Student: The target is a type VI secretion protein from Alcaligenaceae: MKQPVRISFVFLFAALAACTSAPSPQAADALQQVRDEYAASQFGAVARTVATSDALATAPTPMRVEALKLQAFSYCVIGYRQLCEDSFARILQLQPSFELAPNETGHPQWGPAFRSAKAAQVH

The starting nanobody, numbered sequentially along its chain, is: QVQLQESGGGLVQAGGSLRLSCAASGRISSFDNMGWYRQAPGKERELVATIGRNGGTNYADSVRGRFTIARDNAKNTVYLQMNSLNPEDTAVYYCNALRMSSDGITIEYYWGQGTQVTVSS

Predicted starting complex, target first:
């Protein structure tokens, strides 16, 4: 009895399930607005757009995590440490295995804030 | 990979001015955001000013109206004009650049080595 076909079948089903969460055009537009605001140093606008967008609130998890990360970065950069940590805590609720990228962990403001949020996370 | 080099720091009397420069090894037009941070002895590194790809700026409240950030893509340089300096502006000033990755998941984030600014009373 050859089992490699069954393994391929399971892999294909998992891949199809992962592709069923297509984002709305409104969610894609809102995330692009967040990216543009961050790139323009409009950190207050980043935080406001993420906090008030219904489309982002119901978006697929990868999009929500990116938006919340840019919100956390924005809060930290402008000196709102507790709000920065709260945004990271929300990311960790959605995706407990989330980590900052290696080139992100050394930032003097959001690096320590993420580590504090991670340490407060209960497994 | 990307290297940033600050220059223009030094000793200046209160009320004086300095102009910091940050040169990049790559083209600065490739970054989404560039800026200046500072760190005084015993304090955390803090934002001073940033400038985005579209020319939008952001300033810390403590420097607003006294400092001006500008970018010159032709000279591949970001400047910080610091006027009306006071002793509380004494710090190491770091140039910073970022580029958002195409996958939207990570930010490439780069620091210079820093330049000392000392404001004597």
């Amino acid at each position: 009895m050859k089992q490699p076909v069954r393994i391929s079948f399971v892999f294909l089903f998992a891949a199809l399930a992962a592709c069923t969460s297509a984002p709305s055009p409104q969610a894609a537009d809102a995330l692009q607005q967040v990216r543009d605001e961050y790139a323009a140093s409009q950190f207050g606008a980043v935080a406001r757009t993420v906090a008030t967008s219904d489309a982002l609130a119901t978006a697929p998890t990868p999009m929500r995590v990116e938006a919340l990360k840019l919100q956390a970065f924005s809060y930290c950069v402008i000196g709102y440490r507790q709000l920065c940590e709260d945004s990271f805590a929300r990311i960790l609720q959605l995706q407990p295995s989330f980590e900052l990228a290696p080139n992100e962990t050394g930032h003097p403001q959001w690096g320590p804030a993420f580590r504090s949020a991670k340490a407060a996370q209960v497994h | 990979q990307v290297q940033l080099q600050e220059s223009g720091g030094g000793l200046v009397q209160a009320g004086g001015s300095l102009r910091l420069s940050c040169a990049a090894s790559g083209r600065i037009s490739s970054f989404d955001n560039m800026g200046w941070y500072r760190q005084a002895p015993g304090k955390e590194r803090e934002l001073v000013a940033t400038i985005g790809r579209n020319g939008g700026t952001n300033y810390a409240d403590s420097v607003r109206g006294r400092f001006t950030i500008a970018r010159d893509n032709a000279k591949n340089t970001v400047y910080l004009q610091m006027n009306s300096l006071n002793p509380e502006d004494t710090a190491v000033y770091y140039c910073n650049a970022l580029r958002m990755s195409s996958d939207g998941i990570t930010i490439e984030y780069y620091w210079g080595q820093g330049t000392q600014v000392t404001v004597s009373s």

Tutor: Every structure and binding effect here is predicted by computation, not measured in a laboratory.

Student: The first mutant is D103->G in the binder's CDR3, where the aspartate only grazes target R35 and E66. Is it predicted to bind tighter or looser?

Tutor: Tighter, so it becomes the working design. The G103 backbone hydrogen-bonds to target R35, and binder N58 gains a hydrogen bond to the target's S41 backbone. Glycine's flexibility probably lets the loop approach R35.

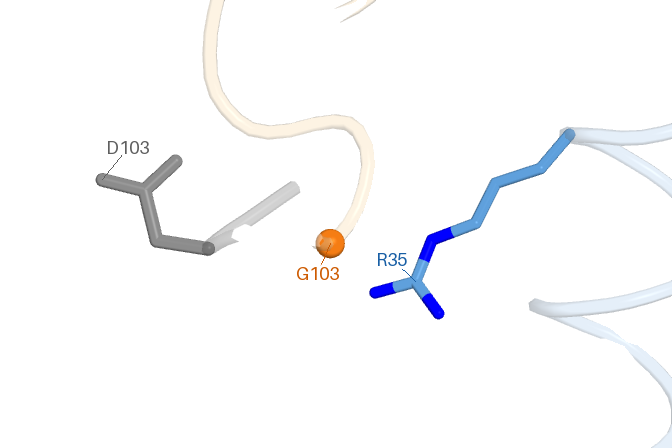
D103->G beside target R35, with the old side chain gray, the new one orange and target residues blue. Only one of the repeated predictions is pictured each time, with dashes for its possible hydrogen bonds; some don't hold up in repeat predictions, and the text doesn't count them.

Student: Next, G52->F in CDR2 comes with G103->D. G52 lightly brushes target A39, A40 and S41, while G103 bonds to R35. Would the pair be expected to mature affinity?

Tutor: No, predicted affinity erodes, and no reliable binding pose emerges. Restoring aspartate undoes the earlier gain, and phenylalanine may crowd the target, but their effects aren't separated.

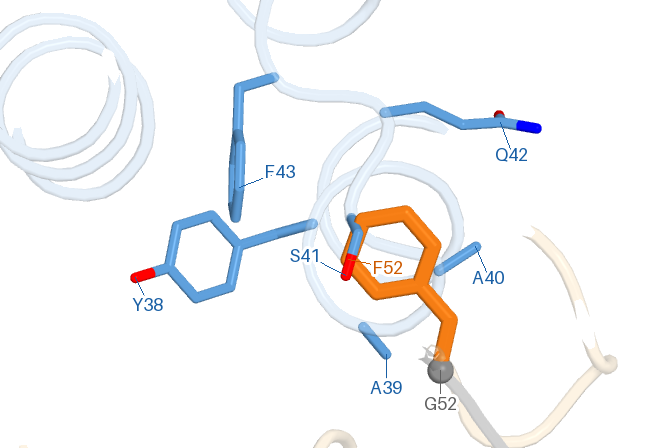
G52->F near target A39, A40 and S41, with the mutant laid onto the earlier design's pose.

Student: D32 in CDR1 rests against target A39. Would D32->N bind weaker or stronger in the model?

Tutor: Much weaker, most likely, with no dependable pose. Asparagine is similar in size but uncharged, so the charge may matter, though a contact with alanine doesn't explain why.

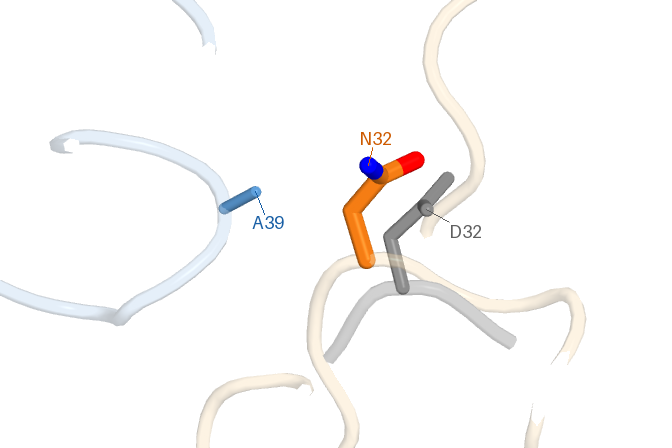
D32->N beside target A39.

Student: Y109 in CDR3 lies against target H107 and W110. Does Y109->R compromise predicted recognition?

Tutor: Yes, severely, and the model can't place the binder confidently. A flexible, charged side chain is probably a poor substitute for a flat ring against those aromatic residues.

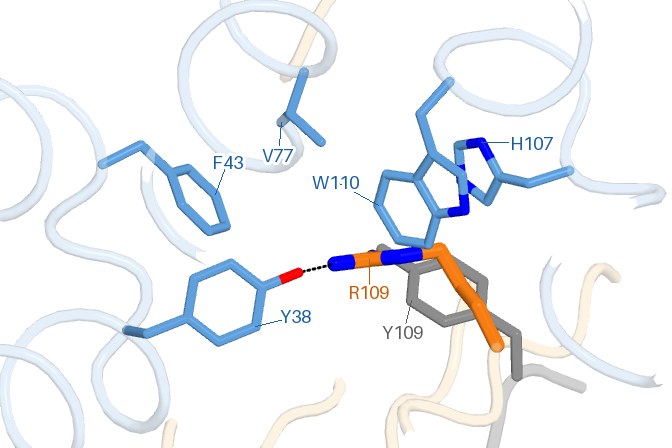
Y109->R among target Y38, F43, V77, H107 and W110.

Student: G104 in CDR3 skims target R35 and E66. With G104->Y, is computed binding increased, decreased or unchanged?

Tutor: Essentially unchanged, so glycine stays. The tyrosine meets target P62, and binder Y109 gains a backbone hydrogen bond to target N103. There seems to be room for a ring here, but little reward.

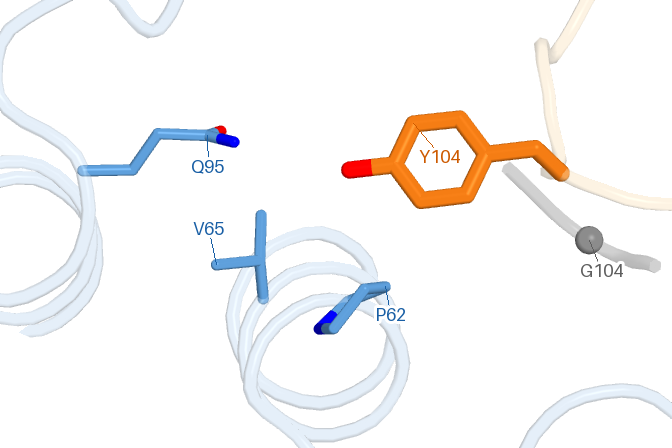
G104->Y near target P62, V65 and Q95, with the old binder laid onto the new pose.

Student: G52->K puts lysine where glycine brushes target A39, A40 and S41. Is the modelled binding tighter or looser?

Tutor: Far looser, without a trustworthy pose. The space beside those small target residues is probably too tight for a long, charged side chain.

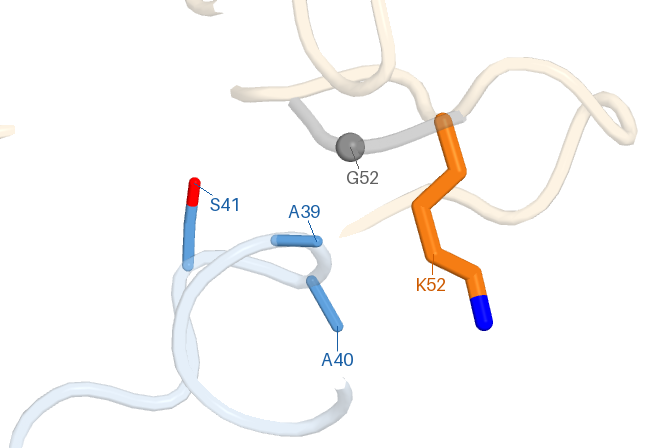
G52->K beside target A39, A40 and S41.

Student: Now take G56->K in CDR2 with T106->S in CDR3. G56 just reaches target A40 and S41, and T106 leans on A101. Is this predicted to mature affinity?

Tutor: No, predicted affinity falls sharply and the pose becomes uncertain. Lysine might disturb the CDR2 turn, or serine might weaken the A101 contact; this mutant alone can't distinguish them.

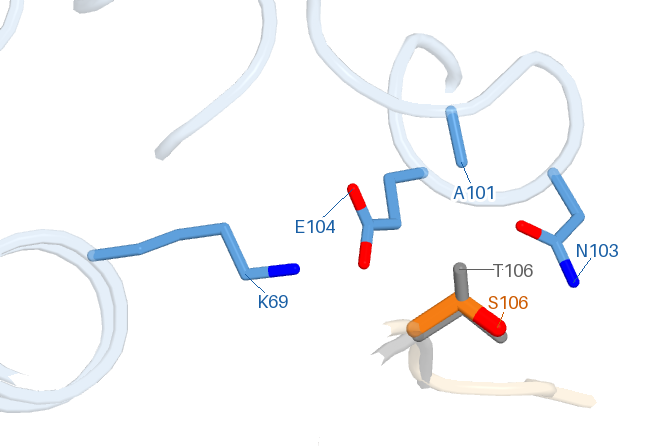
T106->S near target K69, A101, N103 and E104.

Student: N33 in CDR1 hydrogen-bonds to target S41 and the A39 backbone. Should we expect N33->Q to bind weaker or stronger?

Tutor: Stronger, most likely, and Q33 joins the working design. It trades both bonds for one to the target's Y38 backbone. The extra methylene may let the amide reach a better-placed partner.

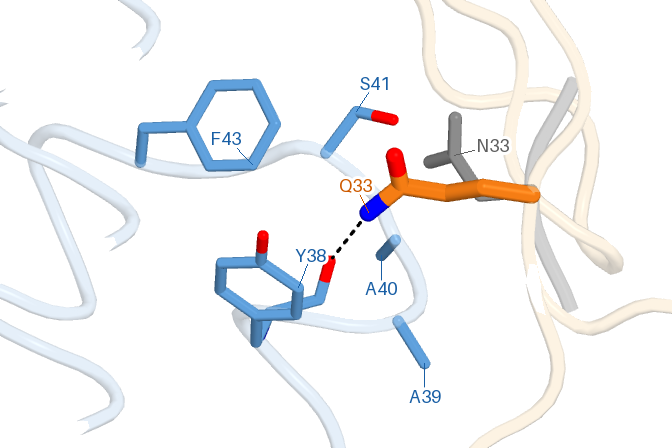
N33->Q beside target Y38, A39, A40, S41 and F43.

Student: What about T106->S alone, changing the residue that leans on target A101? Is recognition compromised in the prediction?

Tutor: No, it is about the same, and threonine stays. Serine only grazes target K69, A101, N103 and E104, so threonine's methyl seems dispensable. That points to G56->K as the trouble in the earlier pair, although the working design has changed since.

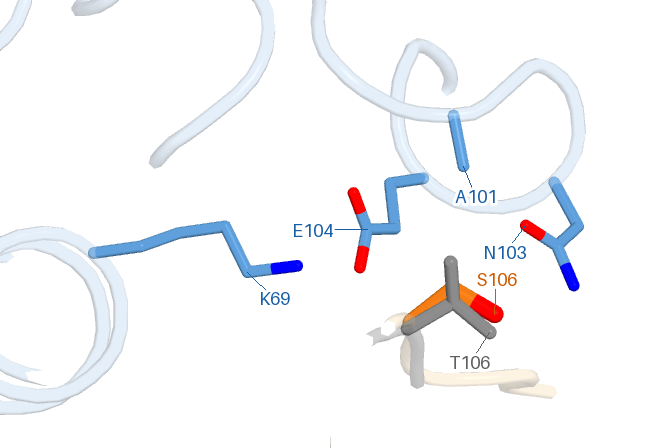
T106->S near target K69, A101, N103 and E104.

Student: Binder Q33 bonds to the target's Y38 backbone. How would you classify the predicted effect of Q33->F on binding?

Tutor: Greatly decreased, with no convincing pose. Phenylalanine's side chain can't make that hydrogen bond, and its ring may be too bulky for a spot that accepts either amide.

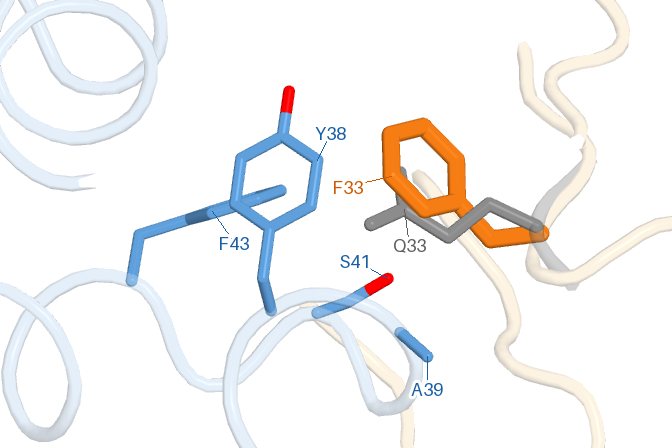
Q33->F beside target Y38, A39, S41 and F43.

Student: G52->Q replaces the glycine skimming target A39, A40 and S41 with a neutral, polar residue. Is that computed to be tighter or looser?

Tutor: Much looser, and the model settles on no firm pose. Since glutamine fares as poorly as lysine, size looks a likelier problem than charge.

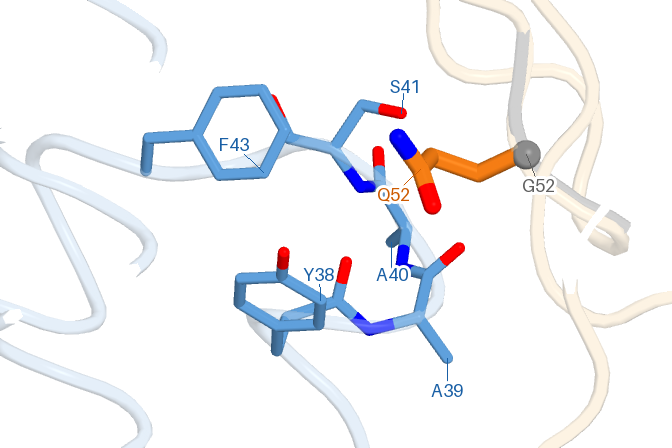
G52->Q near target Y38, A39, A40, S41 and F43, with the mutant laid onto the earlier design's pose.

Student: D32->S shortens the binder residue resting on target A39. Would the model call that affinity-maturing?

Tutor: No, it erodes predicted affinity. Serine hardly reaches A39, and binder T106 loses its contact with target A101. Both replacements for D32 remove its charge, which may be the shared cost, but the contacts don't explain why asparagine suffers more.

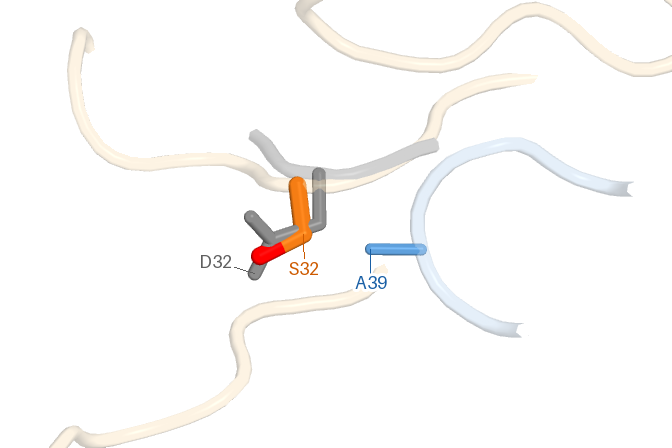
D32->S beside target A39.

Student: Consider G52->A with Y109->F. G52 grazes target A39, A40 and S41. Y109 now lies against target N103, E104, G106 and H107, hydrogen-bonding to the backbones of the last two. Is the expected binding weaker or stronger?

Tutor: Much stronger, most likely, and both swaps enter the working design. A52 nestles against target A40, while F109 gives up those hydrogen bonds and contacts target E104, G106, H107 and W110. In the binder's framework, E44 gains a salt bridge to target R81, and L47 a backbone hydrogen bond to target Q109. A methyl may fill a gap too small for longer side chains, and the ring may sit better without its hydroxyl, but neither swap can be credited alone.

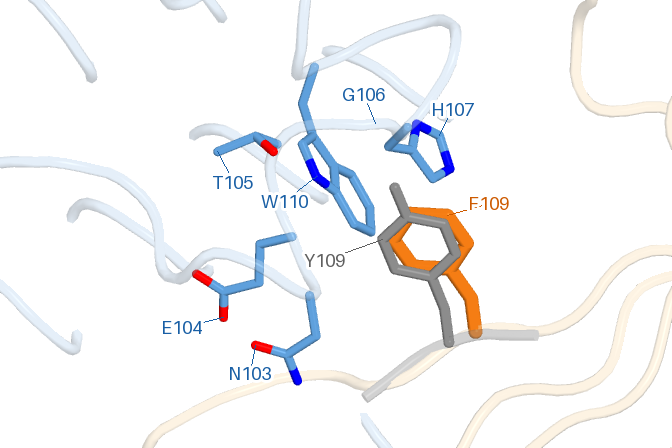
Y109->F among target N103, E104, T105, G106, H107 and W110.

Student: N58 in CDR2 touches target F43 and hydrogen-bonds to the S41 backbone. Does N58->Y compromise modelled recognition?

Tutor: No, recognition improves, and the working design takes Y58. The hydrogen bond goes, but the ring lies against target F43 and I78. Covering that hydrophobic patch probably outweighs the lost bond.

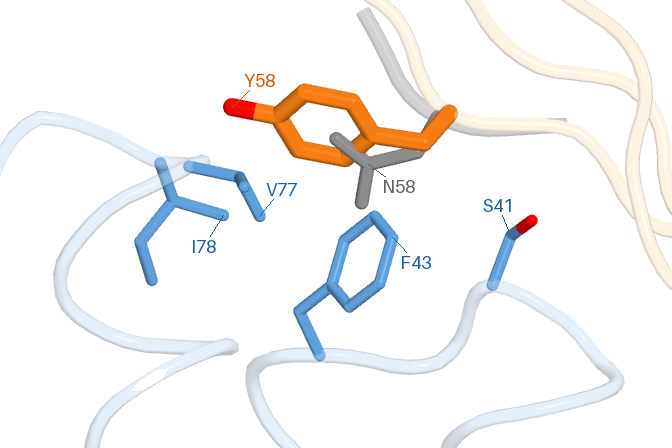
N58->Y near target S41, F43, V77 and I78.

Student: Binder G103 bonds through its backbone to target R35. Does G103->S leave predicted binding increased, decreased or unchanged?

Tutor: Roughly unchanged, so G103 remains. Serine only brushes R35, while binder L98 gains a contact with target Y38, perhaps compensating. The R35 bond seems not to be essential, and the earlier gain may owe something to removing aspartate itself.

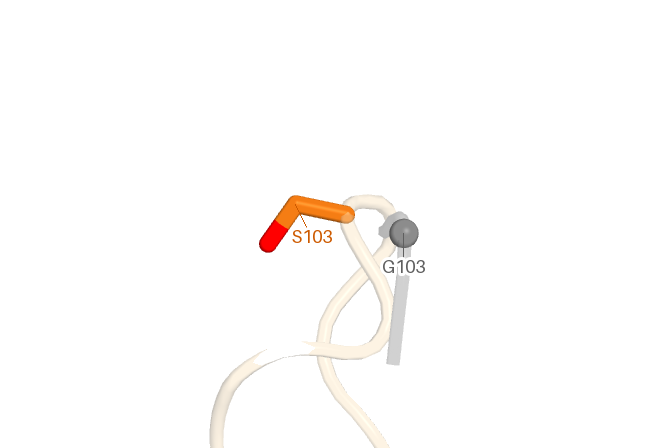
G103->S, with no target residue close enough to be drawn.

Student: G104->R puts a positive charge where glycine skims target R35 and E66. Is the prediction tighter or looser?

Tutor: Neither; predicted affinity about matches the working design, which keeps glycine. Arginine finds no lasting partner. Binder I105 picks up target R35 as M100 loses it, and binder D32 loses target A39. Since tyrosine is also tolerated, position 104 probably sits at the edge of the interface.

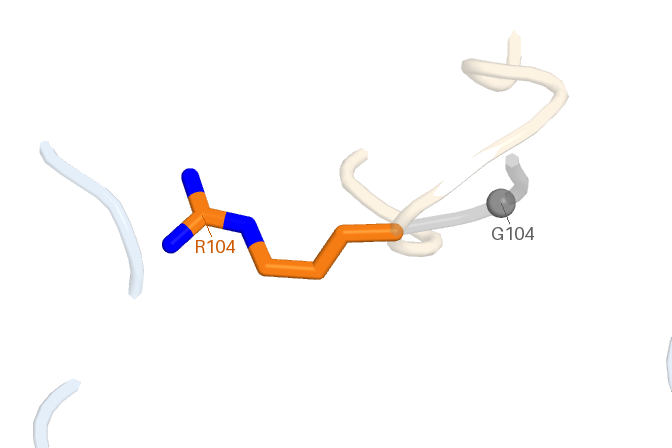
G104->R with the old binder laid onto the new pose and no target residue close enough to be drawn.

Student: Which design comes out best overall?

Tutor: The one carrying N33->Q, G52->A, N58->Y, D103->G and Y109->F, which has a confidently modelled interface and is predicted to bind far better than the start: QVQLQESGGGLVQAGGSLRLSCAASGRISSFDQMGWYRQAPGKERELVATIARNGGTYYADSVRGRFTIARDNAKNTVYLQMNSLNPEDTAVYYCNALRMSSGGITIEFYWGQGTQVTVSS

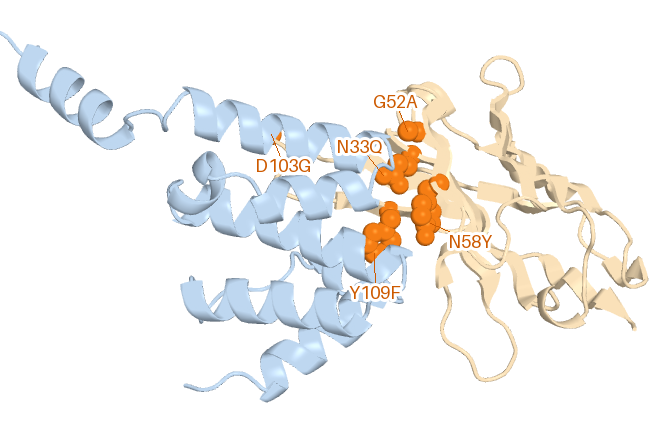
The whole final complex, with the target pale blue, the binder pale orange and side chains that differ from the start as orange spheres.

Student: So what does this target want from a binder?

Tutor: Along the target's Y38 to S41 stretch, the predictions favor a close fit: aspartate at binder position 32, glutamine at 33 to reach the backbone, and a small residue at 52, with alanine in the best design. They also favor aromatic rings, tyrosine at 58 against target F43 and I78, and phenylalanine at 109 against target H107 and W110.

Several unvaried binder residues also carry the modelled interface. Hydrophobic M100 and I107 together cover target Y38, L70 and F73, the backbones of I105 and I107 bond to target K69, N103 and E104, and T50 bonds to target S41. Framework Y37, R45 and W111 meet target P108, and E44 pairs with target R81.

Binder position 103 does well with glycine or serine, 104 is permissive, and 106 accepts threonine or serine. The predictions argue against long or bulky side chains at 52, phenylalanine at 33, asparagine or serine at 32, aspartate at 103, arginine at 109 and, less certainly, lysine at 56.